# Side-chain requirements of a minibinder against a DUF1638 protein

The starting design is a 68-residue minibinder that lays its first and third helices against a DUF1638 domain-containing protein from Anaerotruncus colihominis. All structures and outcomes described here come from computational prediction, and none from experiment.

Target sequence: MKLLLAASAPLRPYLERMLPASPHRIDPVYLPAAPDNQTLGGLIADAAAYDALLLADGEVWLPEDGAPIASCARPIILPRVHSAASLLLGPARYRRLFRRFDGGVCWRLPLCTEPLFDSARGDCMCLCYLADTSLGLPDESLAARAAAQENGWDFFEEESDLSLLARLLAGAWDSDAFDSFGAAHDRA

Starting design: MSSSRKKAMQKLARKRIKIAEFLIASLPDSPELQEAKKKFEEIKKNHPDDYFEFQDVVYELYDVRKKQ

Here is the predicted structure of the unmutated complex.
Amino acid sequence: MKLLLAASAPLRPYLERMLPASPHRIDPVYLPAAPDNQTLGGLIADAAAYDALLLADGEVWLPEDGAPIASCARPIILPRVHSAASLLLGPARYRRLFRRFDGGVCWRLPLCTEPLFDSARGDCMCLCYLADTSLGLPDESLAARAAAQENGWDFFEEESDLSLLARLLAGAWDSDAFDSFGAAHDRA
Amino acid sequence: MSSSRKKAMQKLARKRIKIAEFLIASLPDSPELQEAKKKFEEIKKNHPDDYFEFQDVVYELYDVRKKQ
């Protein structure tokens, strides 16, 4: 397949290392944040040259009203996750950690000094560093702990799980872990 | 829970509520849709700030759409 992949900039180090293993031609587009409706409409228009549009960051990239995705002629595929942090933790572990800290966790990824916030920076009480064990990304655990101390945050680590991202890139979308939108998919 | 964290959880829940309302209004009527609507109304009444309860209803609504 020929696939258009839209992802947040913090996912770029992962995707640069994982995309070569995909059997598909995947053209990535990196954005600094979740698209507004105009930007999403541009991605949907660009997807006309592809077999599908992939939204790696999950549900934070969907519009609230659903209208742009309902009009897409190509399948829009995304994992059943809240955000990039949820993608890399898996939805069950993300839910447990979110509940444990009452949503007061922010997430730090390798090669990304700005944490991912589920809401505002002022809501963060604890920094979670997502350690990589499989892609050769640098171990920034000590720098992340120092950053948490500087901000007055508690600190912990979780090992990232790349299986859901790997399945997205392989075209393995026929499970309960993925949703599809658009006119062609809705006929299944 | 601090006032700031409560607002953050309410913001997350509000997006899921809007998505669920959109899906309910746009999907063809079915027994599965009516079941999901009942769960959605129960969550709004009993768990109005629980982001994950609304997320689960949204996924049920996506499943209803897949079956149509």

On binder helix 1, M9 and L12 rest against target F98, K15 hydrogen-bonds to the target backbone, and R16 engages target E59 and H82. On helix 3, F52 sits among target Y94, R95, F98 and R99, flanked by salt bridges from binder D50 and D56. Further along, binder Y59 and D63 meet target R80, while Y62 and R65 lie against target F181.

## 1. K15->L

K15->L gives a poorer predicted binder than the starting design. The helix 1 lysine donates hydrogen bonds to the backbone of target E59, V60 and L62. Leucine keeps the contact with target E64 but has no side-chain donor, which probably accounts for the decline.

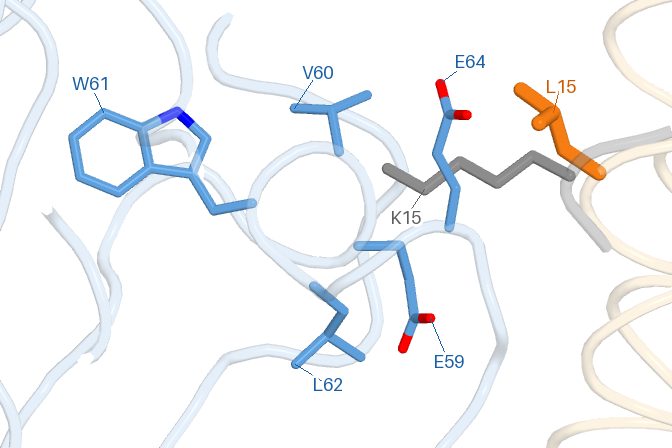
K15->L near target E59, V60, L62 and E64, with the old side chain in gray, the new in orange and target residues in blue. The close-ups each come from a single predicted structure, whose polar contacts are dashed; the text counts only contacts that most of the models share.

## 2. F52->L/Y62->M

The candidate F52->L/Y62->M is a better predicted binder and becomes the current lead, carrying both helix 3 substitutions forward. Leucine gives up target Y94 but retains R95, F98 and R99, while methionine preserves contact with target D179 and F181. Binder Y51 now hydrogen-bonds to target Y94, and binder E53 pairs with target R95. The smaller leucine may let its neighbours settle, although neither substitution is tested alone.

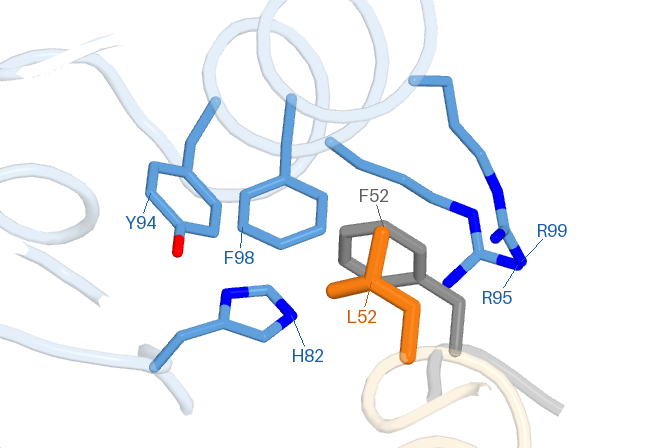
F52->L among target Y94, R95, F98 and R99.

## 3. Y59->N

With Y59->N, the design is a poorer predicted binder than the current lead. Both side chains reach target R80 from helix 3, but the short amide presumably covers the arginine less well than an aromatic ring.

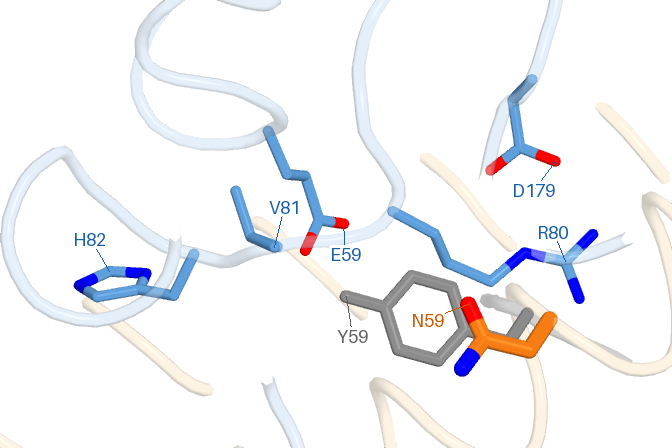
Y59->N beside target E59, R80 and H82.

## 4. M9->Q/Y59->N

M9->Q/Y59->N also yields a poorer predicted binder. On helix 1, glutamine stays against target F98 and adds hydrogen bonds to target D102, while the asparagine again meets target R80. The new bonds apparently fail to make up for the missing tyrosine.

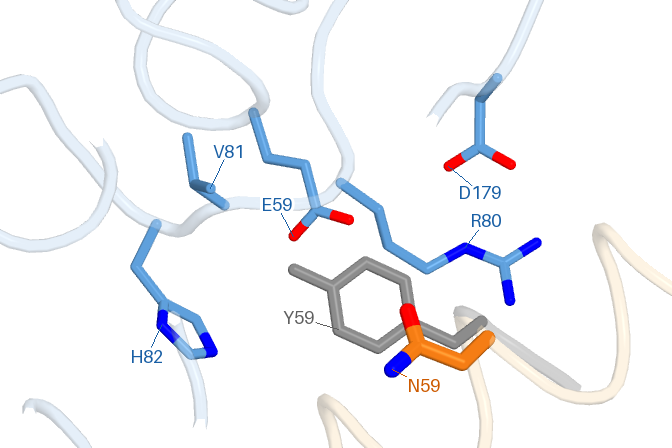
Y59->N in this paired candidate, with target E59, R80 and H82.

## 5. L12->R/F22->L

L12->R/F22->L produces a far poorer predicted binder. Arginine retains the contact with target D118 and adds a bond to its backbone. Further along helix 1, leucine only grazes target D65 and G66, where phenylalanine rests firmly on G66. Either reduced packing or the cost of accommodating a charge could be responsible.

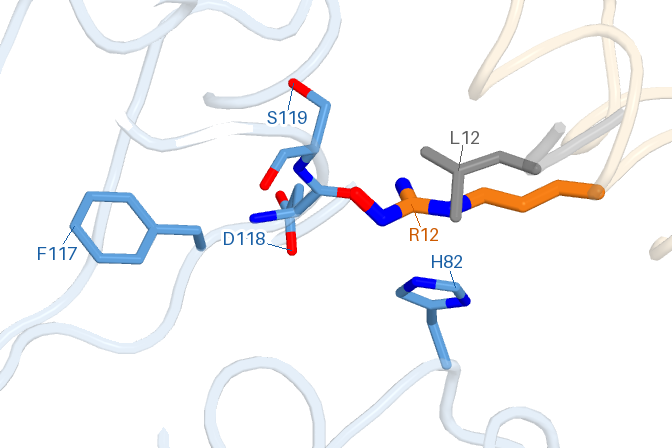
L12->R near target H82, F117, D118 and S119.

## 6. Q68->W

Q68->W leaves predicted binding essentially unchanged and is not kept. Neither residue holds a lasting contact with the target from the binder's C-terminus, so the large ring seems to go unused.

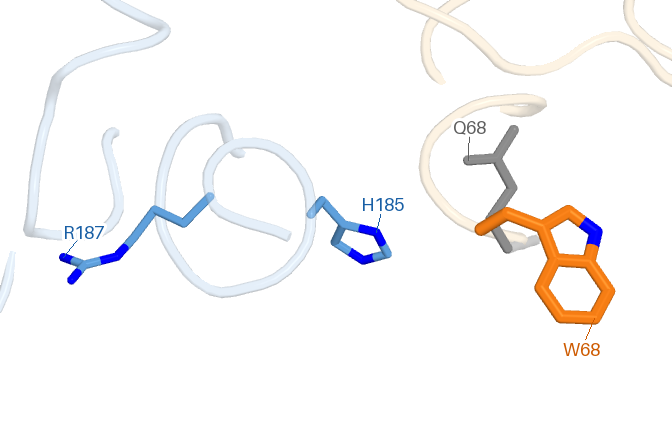
Q68->W with target H185 and R187.

## 7. R16->K/L52->W

The pair R16->K/L52->W makes a poorer predicted binder. Lysine preserves the salt bridge to target E59 but loses the bond to the backbone of target H82. Tryptophan gains target Y94 at the expense of R99, and the links from binder D50 to R99 and binder Y51 to Y94 disappear. Crowding at position 52 is plausible, though the lysine may contribute.

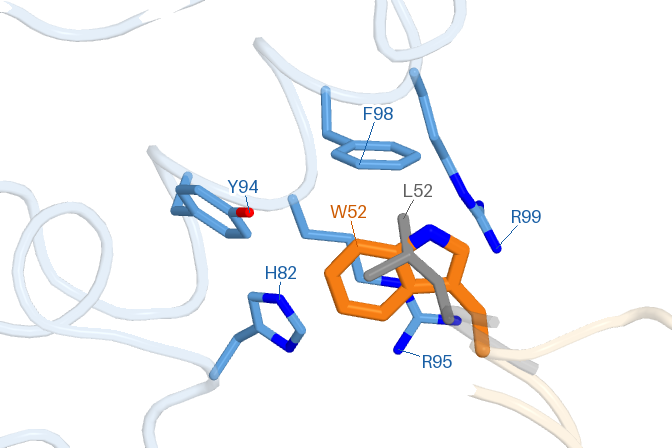
L52->W among target Y94, R95, F98 and R99.

## 8. R5->F

A poorer predicted binder results from R5->F. Near the start of helix 1, arginine forms a salt bridge with target D102, bonds to its backbone and contacts target D123. Phenylalanine lies against target G103 and G104 instead, apparently an inadequate exchange in this acidic region.

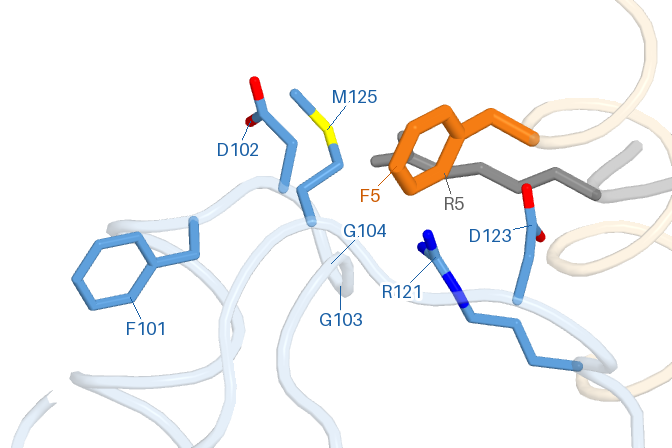
R5->F near target D102, G103, G104 and D123.

## 9. Y59->Q

The Y59->Q candidate is a far poorer predicted binder. Contact with target R80 persists, but binder R16 and Q55 lose interactions with target H82, as they do with Y59->N alone. Both amides point to a preference for the ring, although the contacts do not explain why glutamine costs more.

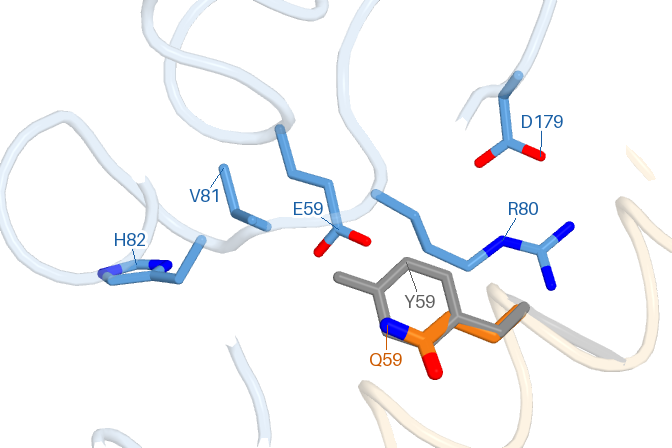
Y59->Q beside target E59, R80 and H82.

## 10. R5->K/K15->R

R5->K/K15->R gives a far poorer predicted binder despite conserving charge. Lysine at position 5 loses the hold on target D102 and only brushes target F117 and D123. Arginine at position 15 keeps the backbone bonds to target V60 and L62 and adds a salt bridge to target E64. Position 5 therefore looks the likelier cause, though the pairing leaves this open.

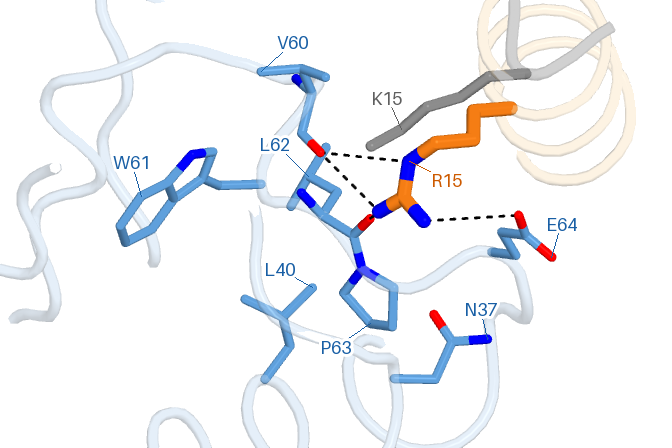
K15->R near target V60, L62 and E64.

## 11. D63->F

With D63->F, the candidate is a far poorer predicted binder. The substitution removes the helix 3 carboxylate that pairs with target R80, a likely cause. The binder can no longer be placed reliably, so its new contacts are unknown.

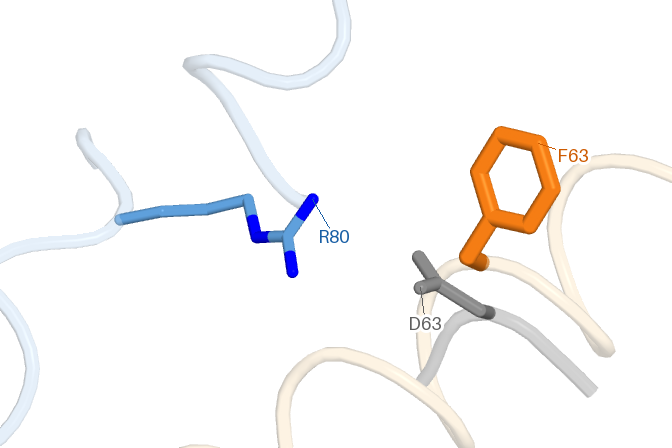
D63->F beside target R80.

## 12. M1->S/L52->R

M1->S/L52->R likewise makes a far poorer predicted binder, with an uncertain placement. In the current lead, M1 scarcely reaches target D102, whereas L52 nestles against target R95, F98 and R99. Repulsion from those target arginines is a reasonable but unconfirmed explanation.

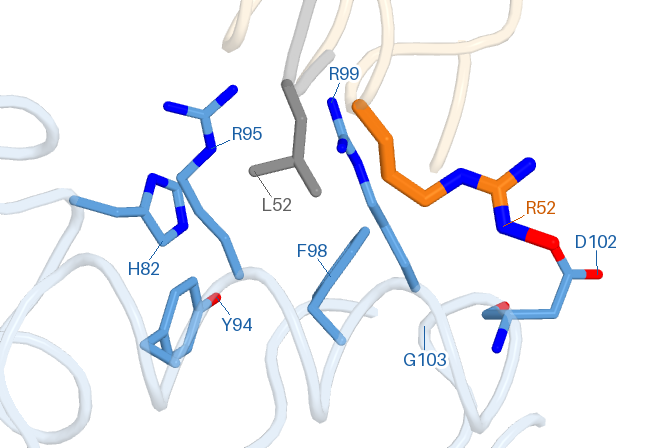
L52->R with target R95, F98 and R99.

## 13. V58->I/R65->P

The combination V58->I/R65->P is a far poorer predicted binder. Valine has only marginal contact with target E59, but arginine bonds to the backbone of target S180 and lies against F181. Neither replacement engages the target consistently, and proline may also distort the end of helix 3.

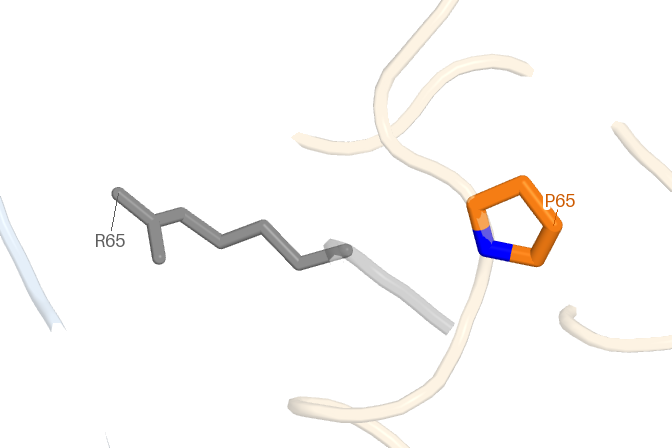
R65->P, with the old binder laid onto the new pose and no target residue close enough to draw.

## 14. R14->K/A25->E

R14->K/A25->E gives a comparable predicted binder, and the current lead stands. Neither helix 1 position maintains target contact before or after. Binder R16 loses its bond to the backbone of target H82 here too, so that loss alone is unlikely to explain the declines in other candidates.

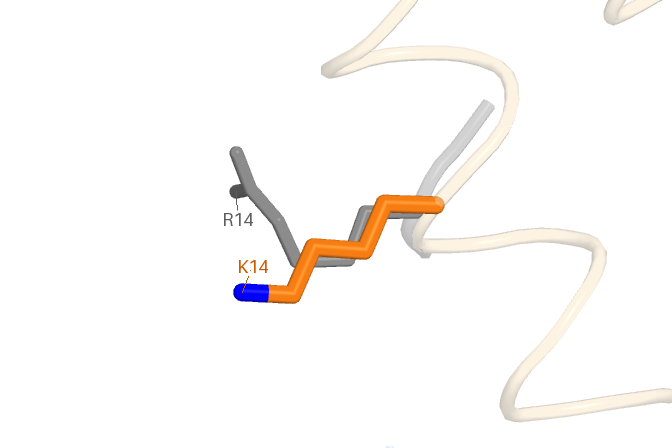
R14->K, with no target residue near enough to show.

## 15. D63->P

A far poorer predicted binder follows from D63->P. The salt bridge to target R80 gives way to contact with target F181, and binder R65 loses target S180 and F181. Both replacements of D63 remove its charge, suggesting a shared cause that proline may compound by disturbing the helix.

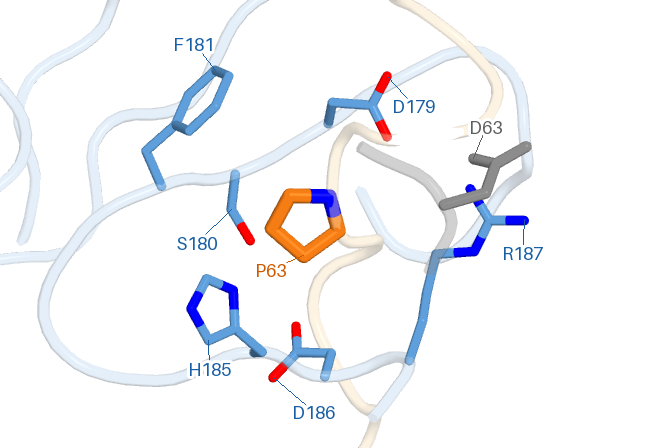
D63->P near target D179, S180 and F181, with the old binder laid onto the new pose.

## 16. F22->Y/Q55->R

F22->Y/Q55->R yields a far poorer predicted binder. Tyrosine remains against target G66. On helix 3, arginine exchanges glutamine's hydrogen bond to target E59 for a salt bridge and loses contact with target H82. The longer side chain may fit badly despite its complementary charge, but its effect is not isolated.

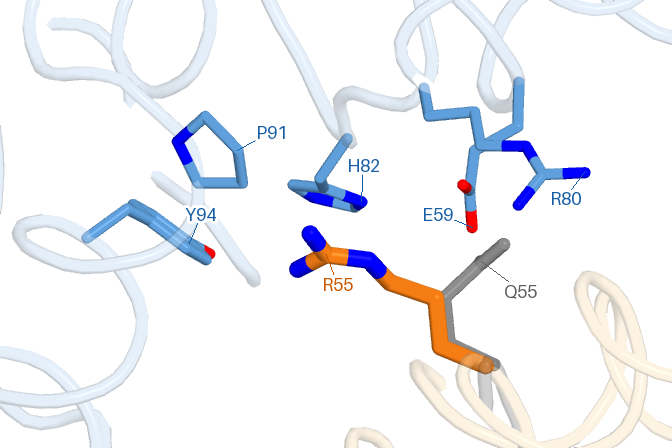
Q55->R among target E59, R80 and H82.

## 17. R5->Q/F22->R

The candidate R5->Q/F22->R is a poorer predicted binder. Glutamine loses target D102 and merely skims G103, G104 and D123, while the new arginine still meets target G66. This agrees with the other replacements of R5, although removing the ring at position 22 may also matter.

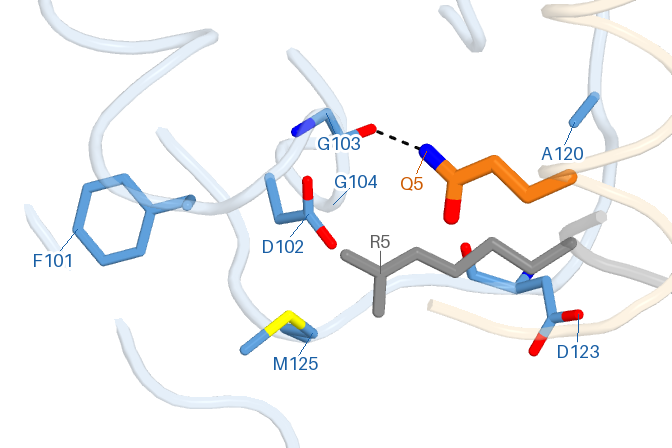
R5->Q near target D102, G103, G104 and D123.

## 18. R16->Y

R16->Y makes a better predicted binder and becomes the current lead. Arginine offers a salt bridge to target E59 and a bond to the backbone of H82, whereas tyrosine hydrogen-bonds to both residues and rests against them. Binder Y59 also gains a bond to target E59, and binder F22 reaches target A70. A ring with a polar tip seems to suit this site better than a flexible positive charge.

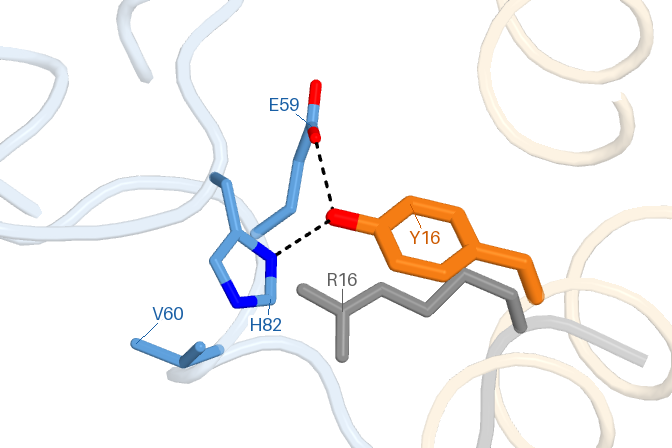
R16->Y beside target E59, V60 and H82.

## The resulting design and what the predictions favor

The best design overall carries R16->Y/F52->L/Y62->M. It is a far better predicted binder than the starting design, with a confidently modelled interface.

Final design: MSSSRKKAMQKLARKYIKIAEFLIASLPDSPELQEAKKKFEEIKKNHPDDYLEFQDVVYELMDVRKKQ

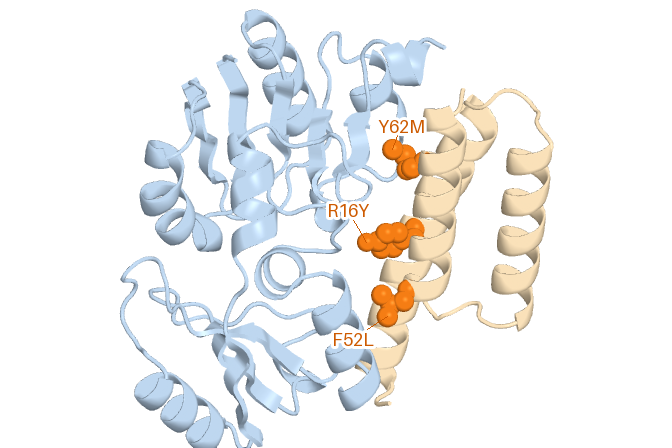
The final complex, with the target in pale blue, the binder in pale orange and the side chains changed by R16->Y/F52->L/Y62->M as orange spheres.

At the centre of the interface, around target E59, R80 and H82, the predictions favor tyrosines at binder positions 16 and 59, where they combine packing with hydrogen bonding. Around them, the preferred residues are R5 facing the target's acidic D102 and D123, K15 donating to the target backbone, and D63 pairing with target R80. Each of these preferences is supported by a single substitution.

Paired substitutions give less certain support to leucine at binder position 52 against target R95, F98 and R99, to M62 and R65 against target F181, and to retaining binder L12, F22 and Q55. The predictions disfavor proline in helix 3, amides at position 59 and, more tentatively, great bulk or positive charge at position 52. They reward side chains whose shape and polar groups both fit the target, since a conserved charge or an added salt bridge does not guarantee a better predicted binder.